# Side-chain requirements of a minibinder against an SRPBCC family protein

A protein surface that mixes hydrophobic and positively charged side chains poses a problem of solvation: burying the former is generally favorable, whereas stripping water from the latter carries a cost. The helical site considered here, on an SRPBCC family protein from a Chloroflexota bacterium, was such a surface. All structures and binding outcomes below were predictions, with no experimental measurement behind them.

Target sequence: MIAGTGSRFQGRDDIVVHAPARILWQLISDSYELPSWGPPVKSVEVMTTADDAEKLGTARRVHAEFGGKSGYFLEHRVEHVDGRKIGYLIDEESFGLAGLVLRPGFSLELEPKGDQTTRVIFSFFHDPRGFKGRIMNPLIKRQQRRNRLAALASLKRRAEDMVGLQSPDDPPWHKAPSSLA

Starting binder sequence: RTREELEEAYLFAETAHKLFAEEVKEDGDPEAFEEFTEGLEEFEEELLALSDNPLARKLAEKIREFIEEFEER

The predicted pose of the binder on its target:
Amino acid sequence: MIAGTGSRFQGRDDIVVHAPARILWQLISDSYELPSWGPPVKSVEVMTTADDAEKLGTARRVHAEFGGKSGYFLEHRVEHVDGRKIGYLIDEESFGLAGLVLRPGFSLELEPKGDQTTRVIFSFFHDPRGFKGRIMNPLIKRQQRRNRLAALASLKRRAEDMVGLQSPDDPPWHKAPSSLA
Amino acid sequence: RTREELEEAYLFAETAHKLFAEEVKEDGDPEAFEEFTEGLEEFEEELLALSDNPLARKLAEKIREFIEEFEER
């Protein structure tokens, strides 16, 4: 199976989140939300030339830490279906993945299951690079699955926390737009 | 080139072996064993299809050694 990254499907996992699809869309489509729910992500810089919304082609630099090592991913959006799906191709990264894989990328897709329930599907893509990549691919796929499961669990917690803050009877002072910065 | 890639893979195989052994030892996940052996067996078959290449045959032997070590656990 080939995705918008132009590379092979390597695995997917999903989770059911007790939150409306619109909350999840805010969390996955606004890159500045990544540090609030993506466990290794520490900060993000969106590369736009104007004050434009993130769209197909928009690039971002993601600062992350894995096993105590700091690094980055430079990636751009290659799939975008408003309210439903985004996908990214990783163009550059500092962790050495390029020695073993070609065109690494991922997608996040939302399936509404009711007004307050959404299934989130997380998929990873790459082609193994050379014989070394072929040898290592089983280990890479296993680490990818761990990463997907951790991210999905964190996204679920973040989204469900946000639903708890949107009670119609709550005073208005706790809903500041700072979560959009 | 194929020959250069095979030479790099053969030299890299010892590093891969150590990483696989650490993964099996550290985590203990029963599915990891099966995933590794299935992936390695597919790669071994591809290498053996290059039966005229002595380096591919040597690498296939090394891959088989990895599989046998995992199966003995």
């Amino acid at each position: 199976m080939i995705a918008g990254t132009g590379s092979r499907f390597q695995g997917r996992d999903d989770i059911v989140v007790h939150a409306p699809a619109r909350i999840l869309w805010q969390l996955i489509s606004d890159s500045y939300e990544l540090p609030s729910w993506g466990p290794p992500v520490k900060s993000v810089e969106v590369m736009t030339t104007a004050d434009d919304a993130e769209k197909l082609g928009t690039a971002r630099r993601v600062h992350a830490e894995f096993g105590g090592k700091s690094g980055y991913f430079l990636e751009h959006r290659v799939e975008h279906v408003d309210g439903r799906k985004i996908g990214y191709l990783i163009d550059e990264e500092s962790f050495g993945l390029a020695g073993l894989v070609l065109r690494p990328g991922f997608s996040l897709e939302l399936e509404p299951k009711g007004d307050q329930t959404t299934r989130v599907i997380f998929s990873f893509f790459h082609d193994p690079r050379g014989f070394k990549g072929r040898i290592m691919n089983p280990l890479i796929k296993r680490q990818q699955r761990r990463n997907r499961l951790a991210a999905l669990a964190s996204l679920k917690r973040r989204a469900e926390d946000m639903v708890g803050l949107q009670s119609p009877d709550d005073p208005p002072w706790h809903k500041a737009p700072s979560s959009l910065a | 080139r194929t020959r250069e890639e095979l030479e790099e893979a053969y030299l890299f195989a010892e590093t891969a072996h150590k990483l696989f052994a650490e993964e099996v030892k550290e985590d203990g996940d029963p599915e990891a064993f099966e995933e590794f052996t299935e992936g390695l067996e597919e790669f071994e078959e591809e290498l053996l299809a290059l039966s005229d290449n002595p380096l591919a045959r040597k690498l296939a032997e090394k891959i088989r050694e990895f599989i046998e070590e995992f199966e003995e656990r």

The binder was a helical miniprotein of 73 residues. In each round, a script applied one or more substitutions to the best design so far, and the variant was compared with that design.

1. The substitution T37→I replaced a small polar side chain with a hydrophobic one in binder helix 2. The starting design could not be placed reliably on the target, so the contacts of T37 were unknown. Predicted affinity decreased, and threonine was retained. The variant's placement was also uncertain, leaving the loss unexplained.

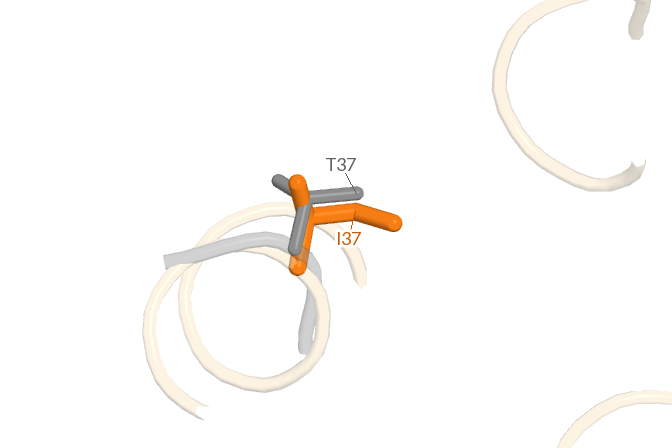
The binder's T37→I site, with the old side chain gray and the new one orange; target residues, blue in close-ups, were too distant to draw. These views use one predicted model apiece and draw its polar contacts as dashes; a bond that most other predictions lack is treated as absent in the text.

2. Binder helix 2 received G39→F, F43→K and E46→D, all at positions without assignable contacts. The predicted effect was negative, and the set was discarded. No dependable binding geometry emerged, and the loss could not be traced to any single substitution.

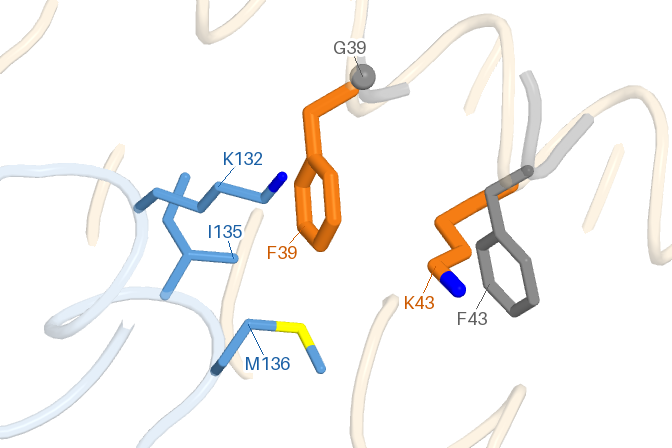
Binder substitutions F43→K and G39→F, with target K132, I135 and M136.

3. In binder helix 3, I63→M exchanged a branched side chain of unknown contacts for a more flexible one. Predicted affinity was essentially unchanged, so the starting design stayed. M63 made no persistent contact with the target.

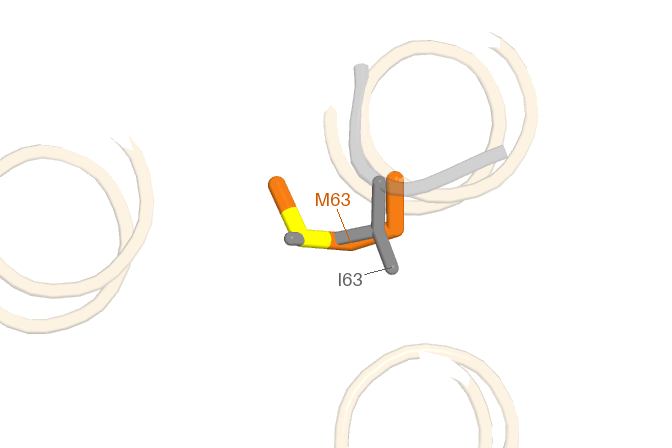
The binder's I63→M site, with no target residue near enough to draw.

4. R57→Q removed a positive charge from binder helix 3, where the arginine's contacts were likewise undefined. The modelled interaction became far stronger, and this variant became the best design so far. Its interface could now be described, yet Q57 had no lasting part in it, so direct contacts did not explain the gain. Reduced repulsion from the basic site, or an effect on the binder's own fold, may have contributed.

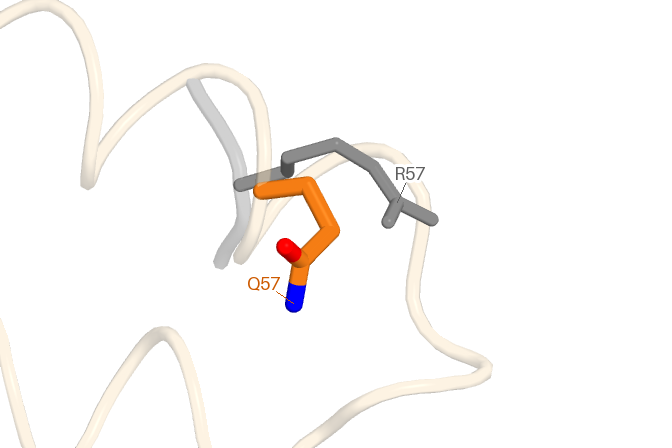
The binder's R57→Q site, with no target residue within drawing range.

5. E65→G removed an acidic side chain in binder helix 3 that had no regular target partner. The predicted effect was about neutral, and glutamate was kept. G65 also stayed out of the interface, consistent with a position of little importance to recognition.

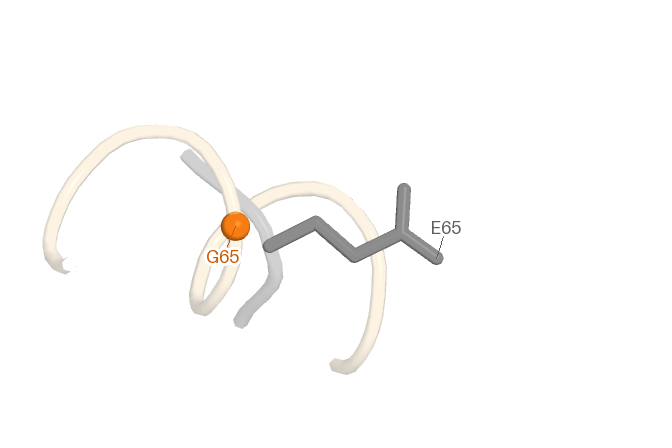
The binder's E65→G site, too far from the target for its residues to appear.

6. A13→F in binder helix 1 was paired with F43→Y in helix 2. A13 had grazed target I135, while F43 had rested against target F131. Predicted affinity decreased sharply, and the pair was rejected. The variant had no reliable placement. Crowding at position 13 or burial of the tyrosine hydroxyl could have been responsible, but the two were not separated.

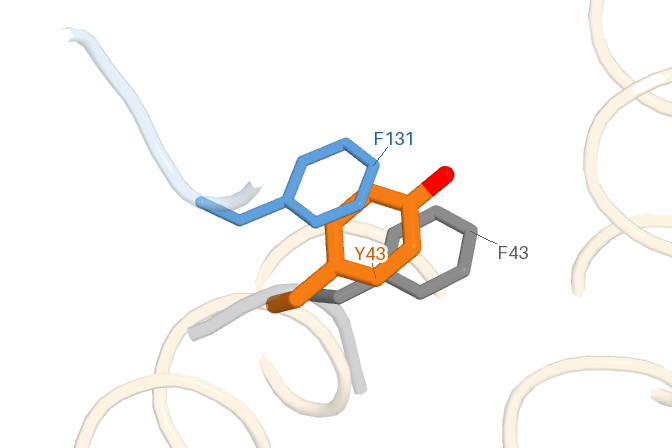
Binder substitution F43→Y beside target F131, with the variant overlaid on the earlier design's pose.

7. F12→H altered a residue of binder helix 1 that had nestled among target L100, K132, I135 and M136. The modelled interaction became much weaker, so phenylalanine stayed. With histidine, the binding geometry was uncertain. Its smaller, more polar ring was probably a poor match for these hydrophobic side chains and the hydrocarbon stem of the lysine.

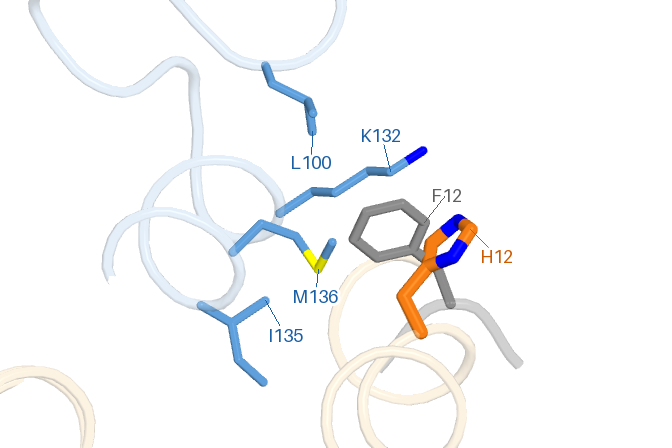
Binder substitution F12→H, with target L100, K132, I135 and M136.

8. E23→W replaced a glutamate in binder helix 1 that had lain against target L139 and formed a backbone hydrogen bond with target R142. The predicted effect was strongly negative, and the substitution was dropped. No trustworthy contacts could be assigned to W23. The bulky indole may have fitted badly, and losing a negative charge near arginine may have added to the cost.

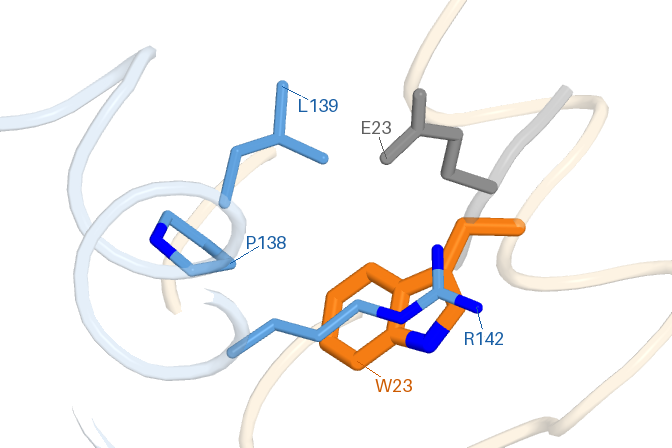
Binder substitution E23→W, with target P138, L139 and R142.

9. A16→F, D27→Y and F36→V were introduced together. Binder A16 in helix 1 and F36 in helix 2 had both contacted target I135, and the loop residue D27 had formed a salt bridge with target R142. A large decrease in predicted affinity followed, and none was kept. The variant lacked a well-defined position on the target. Crowding, a lost charge pair and reduced hydrophobic coverage were all plausible causes.

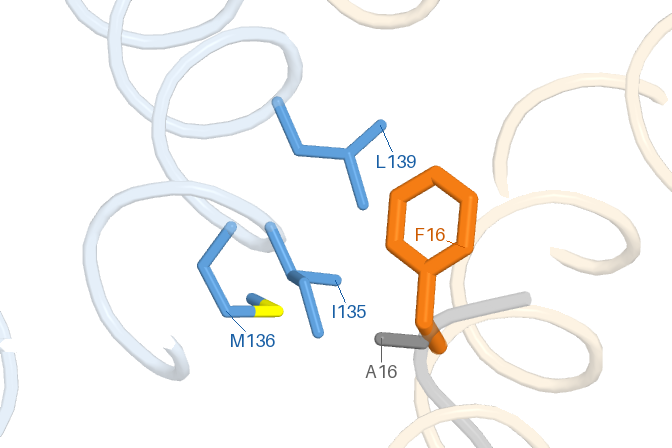
Binder substitution A16→F, with target I135, M136 and L139.

10. F43→K was now tested alone, replacing the ring in binder helix 2 that had leaned on target F131. The modelled interaction weakened greatly, and F43 was retained. The lysine variant could not be placed with confidence. This result suggested that target F131 needed a nonpolar neighbor, a reading also compatible with the tyrosine variant of round 6.

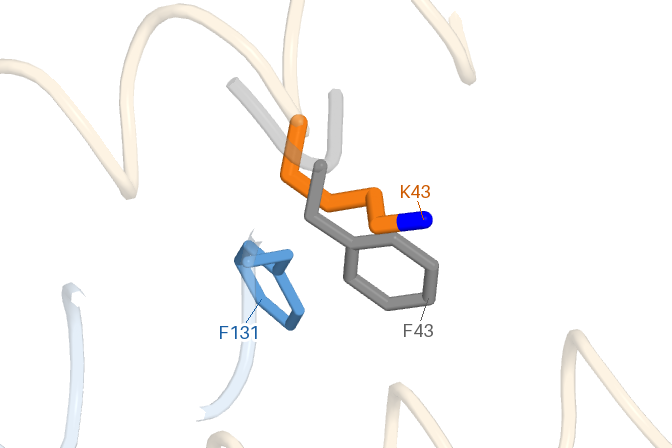
Binder substitution F43→K, with target F131.

11. A9→L and A13→Y in binder helix 1 accompanied E46→I in helix 2. A9 and E46 had only brushed target F131, as A13 had target I135. Predicted affinity decreased steeply, and the set was rejected. No credible arrangement of the complex remained. The larger side chains in helix 1 might have held the surfaces apart, although removal of the glutamate could also have mattered.

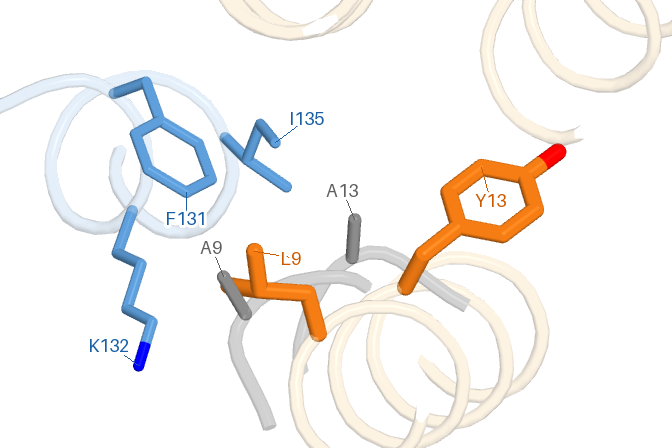
Binder substitutions A9→L and A13→Y, with target F131, K132 and I135.

12. Binder helix 1 received A13→V and L19→R, where alanine had made marginal contact with target I135 and leucine had lain against target L139. The predicted effect was positive, and both were carried forward. V13 packed against target F131 and I135, and R19 preserved the L139 contact, although binder F12 and A16 lost their packing with I135. Valine may have filled a space too small for the aromatic rings tried earlier, but its contribution was not isolated from that of arginine.

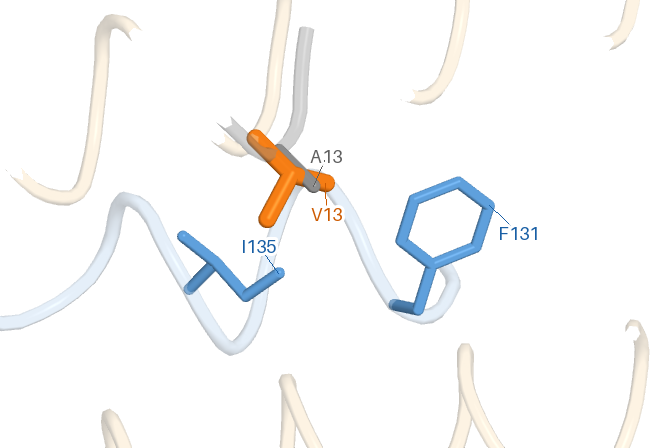
Binder substitution A13→V, with target F131 and I135.

13. P30→A in binder helix 2 was combined with K62→H and F66→I in helix 3. None of the old residues had consistently touched the target. Predicted affinity increased, and all three entered the best design so far. The new residues also lay outside the interface, but packing shifted elsewhere: binder A9, F12 and F20 gained contacts with target F131, I135 and L139, respectively, while V13 and R19 lost the packing seen in round 12. The helices may have settled differently, since alanine and proline shape a backbone differently, but no individual substitution could be credited.

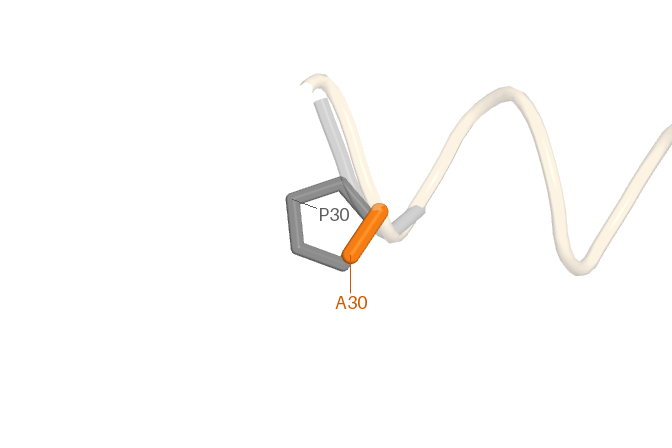
The binder's P30→A site, with no target residue close enough to show.

14. E23→F and A32→F added aromatic rings to binder helices 1 and 2. E23 had contacted target L139, with a backbone hydrogen bond to R142 and a salt bridge to R146, while A32 had skimmed target P138. The modelled interaction became far weaker, and neither was kept. Both rings packed against target L139 and R142, F32 also covered P138, and binder E46 gained a salt bridge to target R134. However, the polar bonds of E23 disappeared, as did the hydrogen bond from binder E35 to target N137 and the packing of binder V24 and F36 against target R142 and P138, respectively. The added nonpolar contact apparently could not compensate.

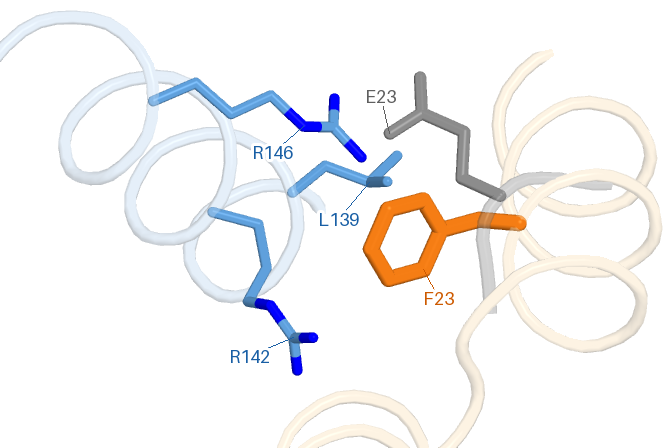
Binder substitution E23→F, with target L139, R142 and R146.

15. E42→S shortened and neutralized a side chain in binder helix 2 that had formed a salt bridge with target R134. Predicted affinity remained about level, and E42 stayed. Serine hydrogen-bonded to and packed against R134, while binder E46 took over the salt bridge, probably offsetting the loss. Binder E23 also exchanged its backbone hydrogen bond with target R142 for a salt bridge.

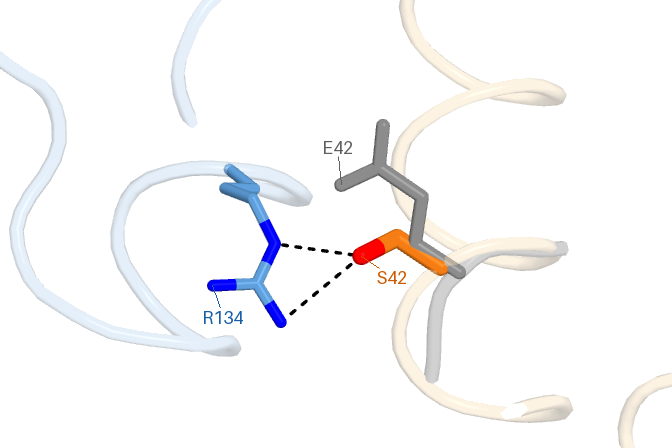
Binder substitution E42→S, with target R134.

16. E42→S was combined with L11→I and E22→A in binder helix 1. Of the old residues, only E42 had a steady target partner, R134. The modelled interaction was similar in strength, and the variant was not adopted. I11 and A22 made no lasting target contact, and binder S42 and E46 again engaged R134. Binder E23 gained packing and a salt bridge with target R142, while binder E8 lost its salt bridge to target K132, changes that may have balanced out.

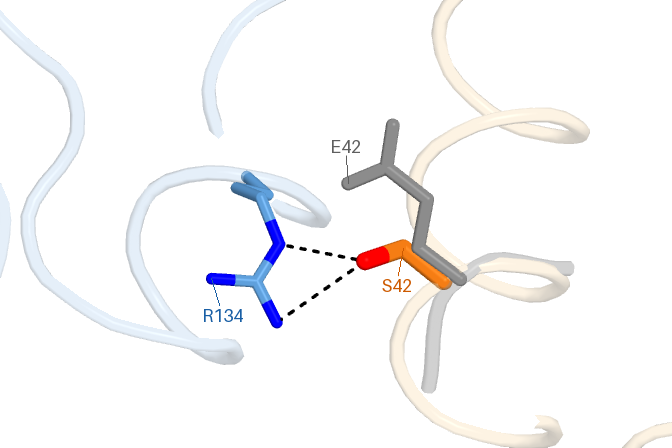
Target R134 beside binder substitution E42→S.

17. K25→G in a binder loop and E34→R in helix 2 accompanied E42→S. K25 and E34 had no persistent target contacts, whereas E42 had paired with target R134. The predicted effect was roughly neutral, leaving the best design so far in place. G25 and R34 remained uninvolved, S42 hydrogen-bonded to and packed against R134, and binder E46 again supplied the salt bridge, supporting the idea that either glutamate could serve this arginine.

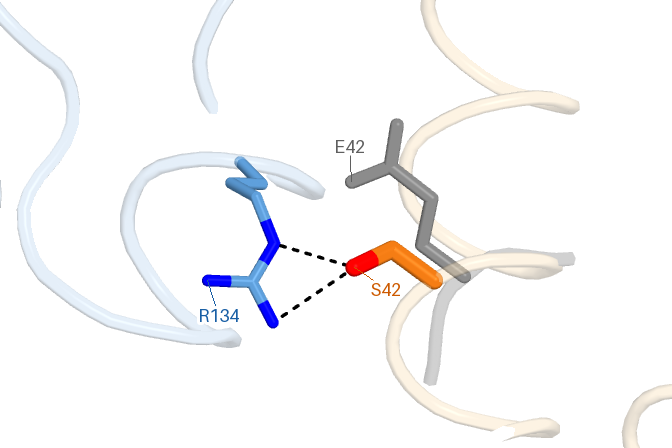
The binder's E42→S site, shown with target R134.

The best design overall carried A13→V, L19→R, P30→A, R57→Q, K62→H and F66→I. Its predicted affinity was far higher than that of the starting design, and its interface was modelled with confidence.

Final binder sequence: RTREELEEAYLFVETAHKRFAEEVKEDGDAEAFEEFTEGLEEFEEELLALSDNPLAQKLAEHIREIIEEFEER

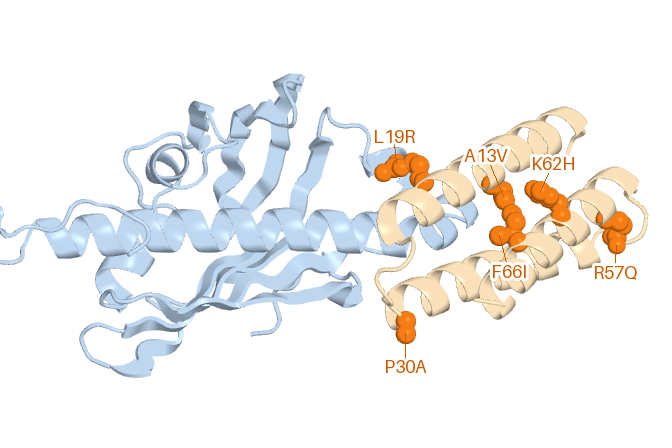
The whole final complex, with the target pale blue, the binder pale orange and side chains that differ from the start as orange spheres.

Taken together, the predictions favored a hydrophobic center bordered by acidic residues. Binder A9, F12, F20, F36, L40 and F43 covered the target patch formed by F131, I135, M136, P138 and L139, while binder V24 lay against target R142. Single substitutions supported phenylalanine most directly at binder positions 12 and 43. Around this center, binder E8 paired with target K132, E23 with R146, D27 and D29 with R142, E35 with K141, and E42 with R134. Serine was tolerated at position 42, where E46 could apparently stand in.

The predictions also favored changes outside the interface, most clearly glutamine at binder position 57, for reasons the contacts did not reveal. Small side chains appeared preferable at positions 9, 13 and 16, with valine accommodated at 13, although that evidence came only from combined substitutions. The changes most clearly to be avoided were polar or charged replacements for the binder's F12 and F43, and a bulky aromatic residue in place of E23.